The target is an HPr family phosphocarrier protein from Bacillota.

Target sequence: MKEITYKIKDKIGIHARPAGLLVKKASEFKSEISLSLGEKTVDAKKIFGVMSLGAKCGDEIRLAINGSDEETAQKELSAFLEENI

Starting nanobody, numbered sequentially along the chain: QVQLVESVGGLVQPGDSLRLSCAASGPGVSNYSMAWFRQVPGKEREFVSHISVSGKPIYADSVEGRFTISRDSAKRTVYLQMNTLAPEDTAAYYCAAVPEDYDYSYFGDELISWGQGTLVTVSS

A model of the two together, with the target as the first chain:
């Protein structure tokens, strides 16, 4: 299992467009990927779950990545977050 | 493409309840998941709730415990029961129909069908 902890920089947070981009990126990988804010955890490959978190600028999110491609997924998702979230 | 018609919204007072409905018609409507969004003028459209084709609901954290999404057995009407309304719930509410194979990377794609919106006002 690999993990990412990330503090959101987008001023509006993870709204519909960033949520869609994140879901598409996460869906490139075979690994199971969960996204958490506080105690709420959702499937990072499901856009309505991702949007349900209501994640905002300054919130700390966590991704948990578990699967055959988890190392590649961690690297690429970390870069994605820095560029888009 | 699915066509969507929302019920009339309303003007209510804090603590009141209101139930919105959205009638869907068109080919394959039972194979679409349904969602509610809301928008305050000058802000981005905000996710409210989603119900999957199989009937599993998801709620935005801001409305969970107060709002309930449901769908009739024929899968042609989706409802949003809004309880314990507060002034911050004031918005235009839109229903949306999302095809099962929708590409989420471009949310707002033409494949999402939107209702015309209905205004809910919660007075202070």
């Amino acid at each position: 299992m690999k993990e990412i902890t990330y503090k959101i920089k987008d001023k509006i947070g993870i709204h519909a467009r960033p949520a869609g981009l994140l879901v598409k990126k996460a869906s490139e990988f075979k690994s199971e990927i969960s996204l958490s804010l506080g105690e709420k955890t959702v499937d990072a490959k499901k856009i309505f779950g991702v949007m349900s978190l209501g994640a905002k600028c300054g919130d700390e999110i966590r991704l948990a990545i578990n699967g055959s491609d988890e190392e590649t997924a961690q690297k690429e998702l970390s870069a994605f977050l820095e560029e888009n979230i | 493409q699915v066509q969507l018609v929302e019920s009339v919204g309303g003007l209510v007072q804090p603590g009141d309840s209101l139930r919105l409905s959205c009638a869907a018609s068109g080919p394959g409507v039972s194979n679409y998941s349904m969602a509610w969004f809301r928008q305050v003028p000058g802000k981005e459209r905000e996710f409210v709730s989603h119900i999957s084709v199989s009937g599993k609901p998801i709620y935005a954290d801001s409305v969970e415990g107060r709002f309930t999404i449901s769908r009739d057995s024929a899968k042609r009407t989706v409802y949003l029961q809004m309880n314990t309304l507060a002034p911050e719930d004031t918005a235009a509410y839109y229903c949306a129909a999302v095809p099962e194979d929708y590409d989420y990377s471009y949310f707002g794609d033409e494949l999402i069908s939107w209702g015309q919106g209905t205004l809910v006002t919660v007075s202070s």

Nothing here was measured at the bench: every structure and every effect on binding is a computed prediction.

How do the CDR3 mutations V98Y and D103F together affect the predicted favourability of binding?

It goes down. In the starting design, V98 rests against target F48, and D103 forms a salt bridge with target K24. Phenylalanine cannot pair with lysine's charge, and tyrosine needs much more room than valine. Either could be responsible, but the mutant has no reliable pose to inspect. The starting design remains the parent, the best design so far, on which the next mutant is built.

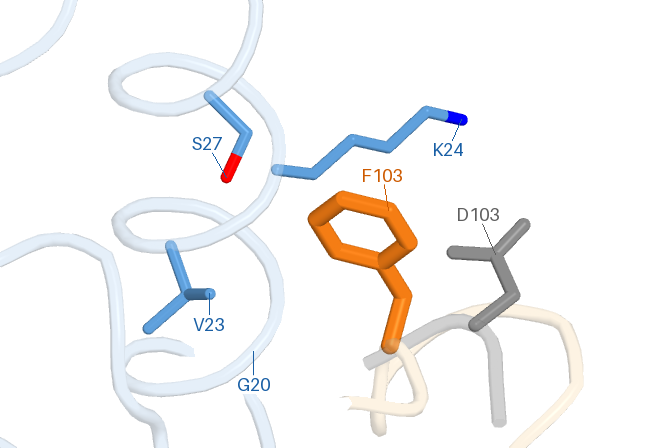
D103F near target G20, V23, K24 and S27, with the old side chain in gray, the new one in orange and target residues in blue. Dashes in these pictures mark polar contacts in a single prediction; the text counts only contacts that most of the models share.

In a word or two, what is the predicted binding consequence of H50R with Y104V?

Steep decline. In the parent, H50 in CDR2 touches target F48, while Y104 in CDR3 lies against target I47 and F48. The mutant cannot be placed on the target with confidence. Bringing a charge to this hydrophobic patch while removing a covering ring is plausibly costly on both counts. Neither mutation is kept.

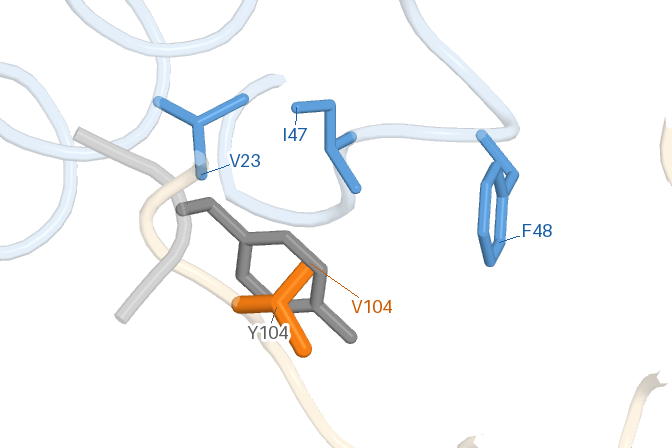
Y104V with target V23, I47 and F48.

Is predicted binding diminished by F107L in CDR3?

No, it is about the same. F107 touches target A16 and I47, whereas the smaller leucine makes no lasting contact. The phenyl ring's contacts therefore seem to contribute little in this parent, which stays in place.

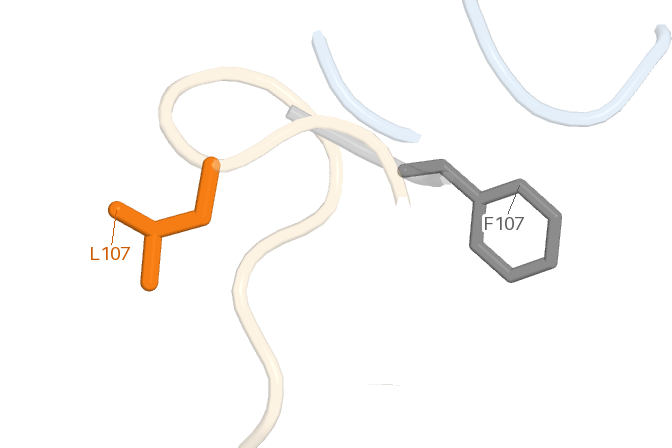
F107L, with the old binder overlaid on the new pose and no target residue near enough to draw.

What happens to the computed favourability of binding with Y59N and F107Y?

It goes up. Y59 in CDR2 has a backbone hydrogen bond to target K40, whereas N59 only grazes target K40 and S52. Y107 does not keep the hold that F107 has on target A16 and I47. Elsewhere, binder S105 gains contact with target L21, but framework F37 leaves target F48 and M51, and framework E64 loses its salt bridge to target K40. These changes, mostly losses, do not explain the gain, and neither mutation can be credited alone. This mutant becomes the parent.

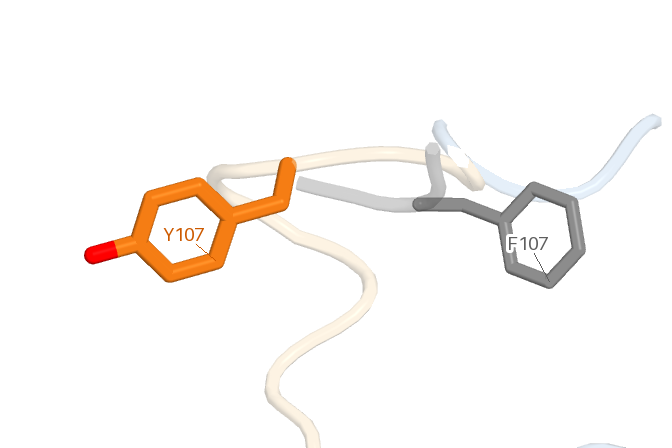
F107Y, with the old binder overlaid on the new pose and no target residue within drawing range.

How would you sum up the predicted effect on binding of D103Q with D109P?

Decline. In this parent, D103 only brushes target K24 and D109 has no stable contact; neither replacement engages the target. The pose shifts, however, separating binder D61 from target K40, binder Y104 from target F48, and binder S105 from target L21. Both mutations remove a negative charge from CDR3, and proline also restricts the backbone, so altered electrostatics or loop shape may be the cause. The parent is retained.

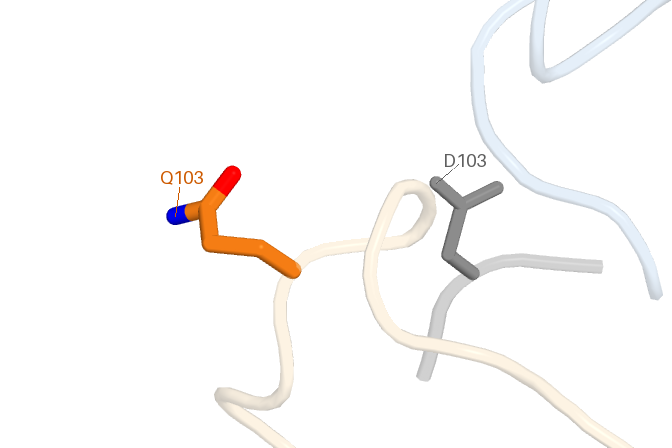
D103Q, with the old binder superimposed on the new pose and no target residue close enough to show.

Is binding expected to be diminished in the mutant carrying V98I and Y104W?

No, it is enhanced. V98 scarcely reaches target F48, while isoleucine, one carbon larger, packs against it. Y104 covers target I47 and F48, and tryptophan extends that coverage to target A16 and M51. Both mutations add nonpolar surface against a hydrophobic patch, which probably accounts for the gain, though their shares cannot be separated. Both are carried forward into the new parent.

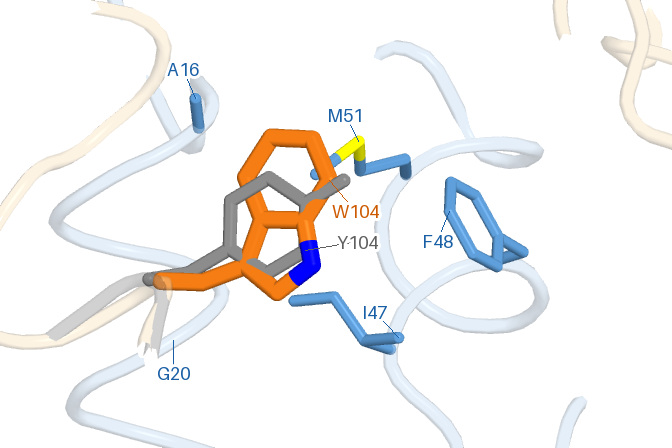
Y104W with target A16, G20, I47, F48 and M51.

How is the predicted favourability of binding affected by W104Y and Y107F?

It goes down sharply. W104 spans target A16, I47, F48 and M51, but the restored tyrosine meets target V23 instead. Y107 has no persistent contact, and F107 merely skims target K24. The whole pose moves: binder A35 and F37 take up contact with target F48, and binder N59 gains a backbone hydrogen bond to target K40, while binder F47 leaves target F48 and binder I58 leaves target F48 and S52. This suggests that tryptophan anchors the parent's orientation, although the mutation at 107 may also matter. The parent is unchanged.

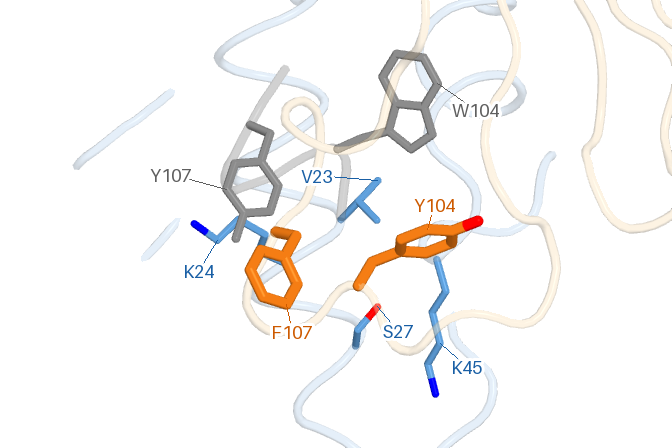
W104Y and Y107F near target V23, K24, S27 and K45, with the old binder overlaid on the new pose.

Describe briefly the predicted binding consequence of N59Y with S105T.

Large decline. N59 only grazes target S52, and tyrosine restores the backbone hydrogen bond to target K40. S105 in CDR3 sits against target G20 and L21, and threonine also reaches target K24. The salt bridge to target K40 passes from binder D61 to E64, and binder I58 loses target S52. The new contacts evidently do not compensate for whatever is disturbed, and this pair alone cannot show which mutation is responsible. Both are discarded.

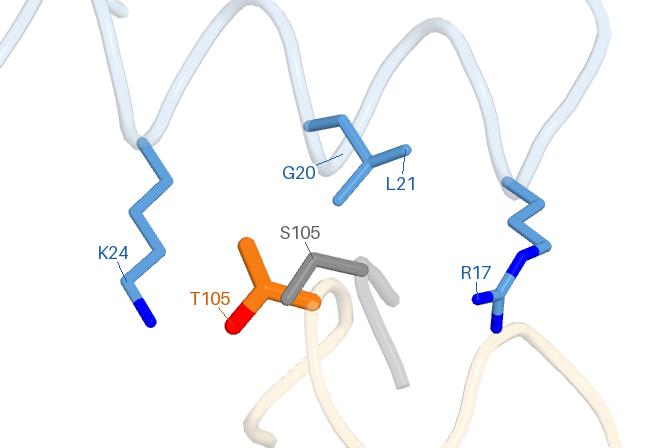
S105T with target R17, G20, L21 and K24.

Is modelled binding diminished by H50M together with I98M?

Yes, greatly. H50 and I98 both press on target F48, and with methionines in their place no dependable pose emerges. Methionine is hydrophobic but flexible and unbranched, so the result hints that F48 needs neighbours of a particular shape as well as nonpolar character. The parent stands.

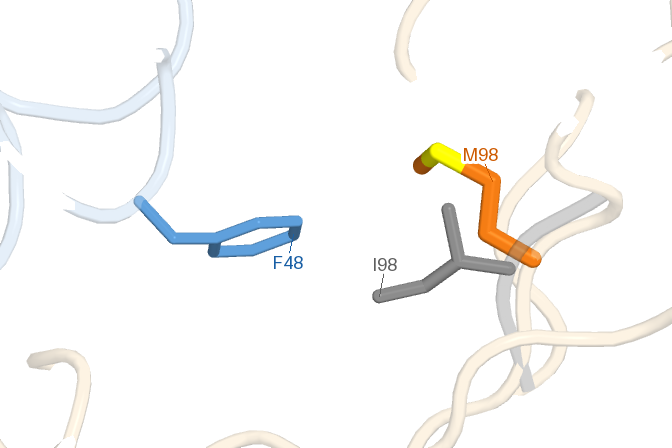
I98M beside target F48, with the mutant overlaid on the parent's pose.

What does S105T alone do to the predicted favourability of binding?

It goes down sharply. Threonine keeps serine's contacts with target G20 and L21, adds target K24, and makes a backbone hydrogen bond to target R17. The contacts thus offer no explanation. One possibility is that the added, branching methyl group fits poorly so close to the target helix. This mutation is sufficient for a large loss, so the earlier result with N59Y says little about position 59. Serine stays.

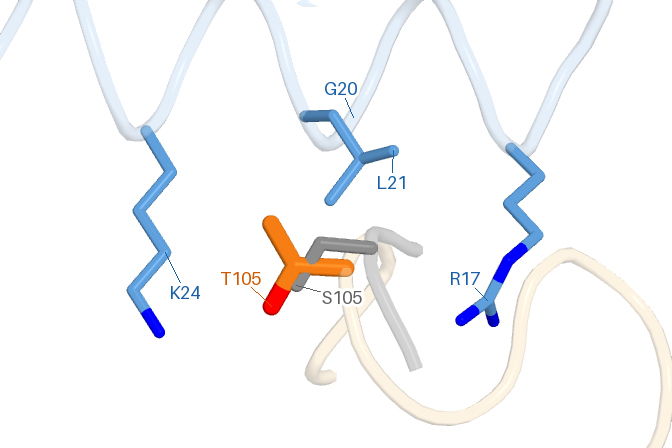
S105T as a single mutation, beside target R17, G20, L21 and K24.

What is the expected binding consequence of H50W with S105I?

Decline. W50 contacts target F48, as histidine does. I105 behaves like threonine, adding target K24 and a backbone hydrogen bond to target R17 to serine's contacts with target G20 and L21. Binder N59 gains a backbone hydrogen bond to target K40, but binder D61 loses its salt bridge there and binder I58 leaves target S52. Branching at 105 may again be unwelcome. The loss is milder than with S105T, however, so either size is not the whole story or W50 offsets some of the cost. Neither mutation is adopted.

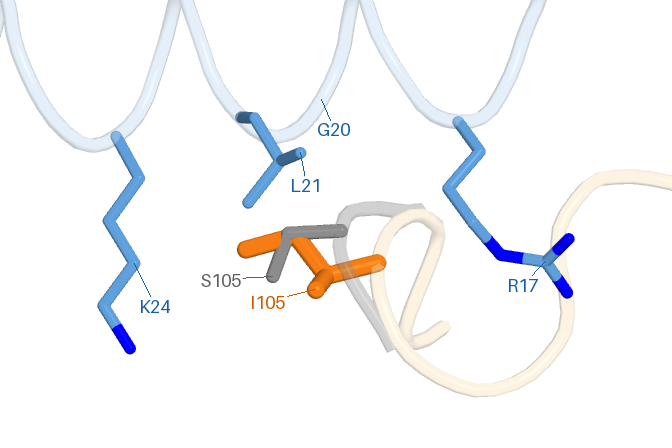
S105I with target R17, G20, L21 and K24.

Is predicted binding diminished by Y106N in CDR3?

No, it is enhanced. Y106 makes only glancing contact with target R17, and asparagine makes no steady contact at all. The gains appear in its neighbours: binder D103 forms a salt bridge with target K24, and binder Y107 settles against target A16 and R17, although binder S105 gives up target G20. Replacing a bulky, little-used ring with a small polar group probably lets the loop seat itself better. This mutant is the new parent.

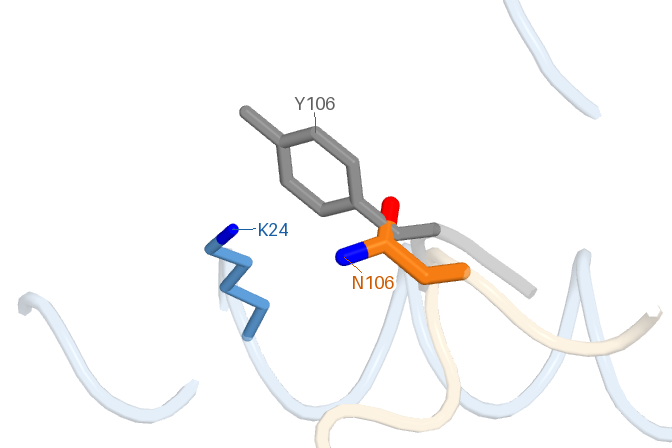
Y106N with target K24.

How does the computed favourability of binding respond to H50K and Y107H?

It falls a long way. K50 still touches target F48, but brings a positive charge to a nonpolar surface. Y107 lies against target A16 and R17, whereas the smaller histidine hardly reaches R17. Binder S105 regains target G20, and binder D103 loses its salt bridge to target K24. The charge, the reduced packing or both could underlie the loss. The parent is kept.

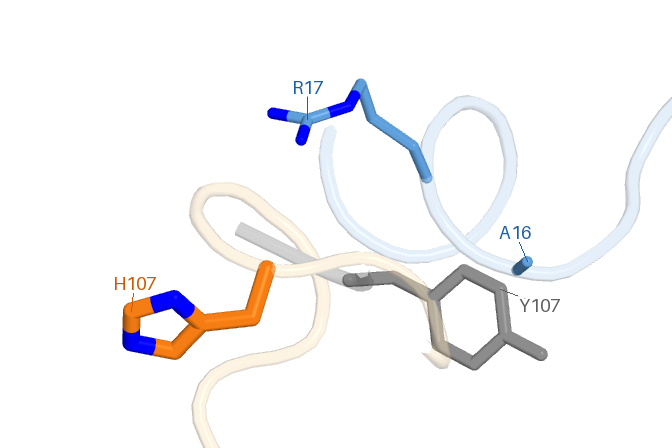
Y107H with target A16 and R17.

Put briefly, what is the predicted binding consequence of I58V with Y107S?

Steep decline. I58 in CDR2 touches target F48 and S52, and valine retains only F48. Serine at 107 keeps target R17 but loses target A16. Each mutation shortens a side chain and gives up packing, a likely reason for the result. Although F107L is neutral in the starting design, a large side chain at 107 may matter more in the present loop. Neither mutation goes forward.

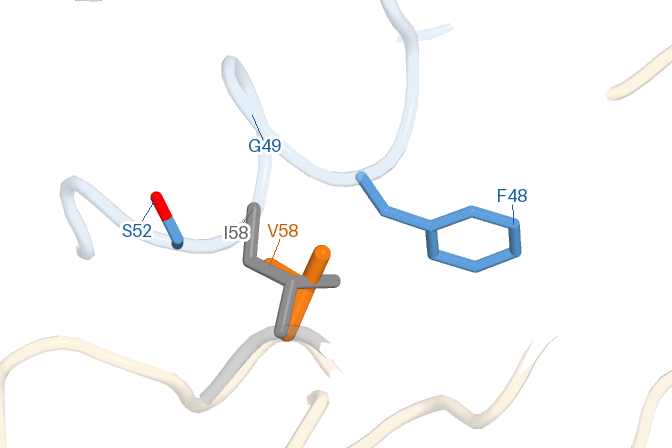
I58V with target F48, G49 and S52.

Is binding predicted to be diminished by I98G with Y107P?

Yes, severely. Glycine removes the side chain that meets target F48, and proline removes the aromatic ring that meets target A16 and R17. One loosens the CDR3 backbone and the other constrains it, so the loop's shape may suffer too. No trustworthy pose is available to distinguish these effects, and the parent remains.

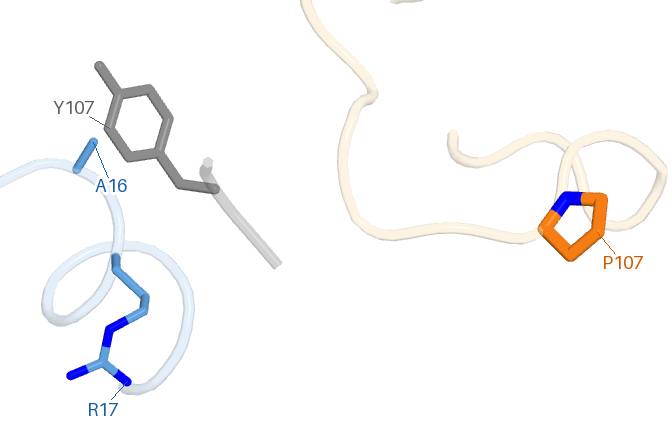
Y107P near target A16 and R17, with the mutant overlaid on the parent's pose.

How is the predicted favourability of binding affected by S105K?

It goes down sharply. S105 lies against target L21, and with lysine there the binder has no well-defined pose. A long, positive side chain would sit near target R17 and K24, so both crowding and charge repulsion are plausible. The mutation is not kept.

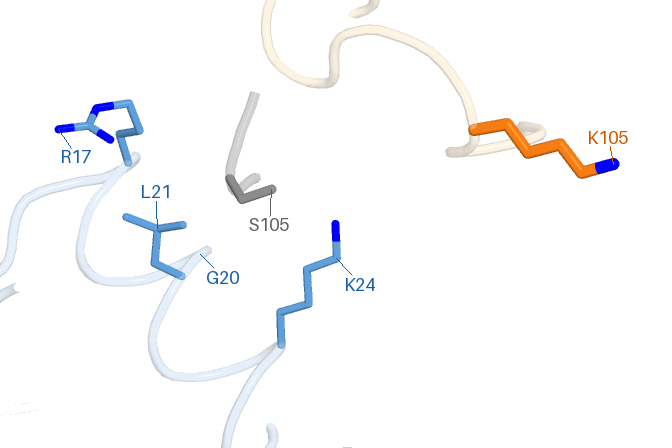
S105K near target R17, G20, L21 and K24, with the mutant overlaid on the parent's pose.

The best design overall carries Y59N, V98I, Y104W, Y106N and F107Y. It is predicted to bind far better than the starting nanobody, and its interface is modelled with confidence.

Final sequence: QVQLVESVGGLVQPGDSLRLSCAASGPGVSNYSMAWFRQVPGKEREFVSHISVSGKPINADSVEGRFTISRDSAKRTVYLQMNTLAPEDTAAYYCAAIPEDYDWSNYGDELISWGQGTLVTVSS

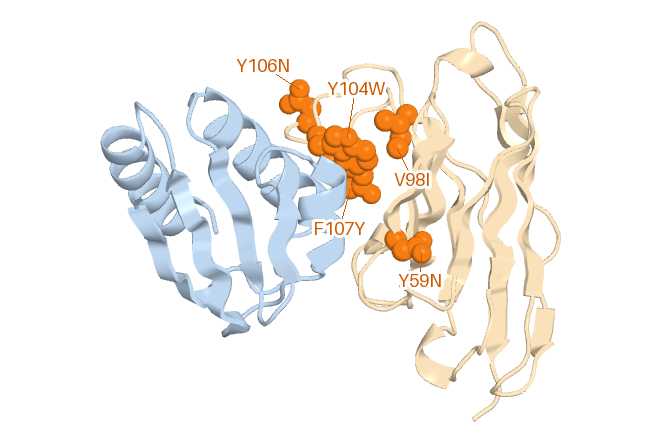
The final complex, with the target in pale blue, the binder in pale orange and side chains that differ from the start as orange spheres.

What, then, does this target want from a binder?

The predictions favor close, well-shaped packing around target F48, supplied here by binder F47, H50, I58, I98 and W104. Tryptophan at 104 also covers target A16, I47 and M51, and a branched hydrophobic residue suits 98, although these were introduced together. The framework extends the surface, with F37 on target M51, F47 on target M51 and S52, and E44 on target I12.

Around this core, the favored design sets acidic residues against target lysines: D103 with K24, and D61 with K40. Binder D61 also makes a backbone-to-backbone hydrogen bond with target S52. Along the neighbouring target helix, the predictions favor a small serine at 105 against L21, asparagine over tyrosine at 106, and tyrosine at 107 against A16 and R17.

The clearest things to avoid are threonine and lysine at 105, each predicted to be very costly on its own. Paired mutations suggest, less firmly, avoiding positive charge at 50, loss of the acid at 103, proline in CDR3, and smaller side chains at 58, 98, 104 or, in the final loop, 107. Extra contacts alone are a poor guide: S105T adds them and lowers predicted binding, while Y106N gives up its own and raises it.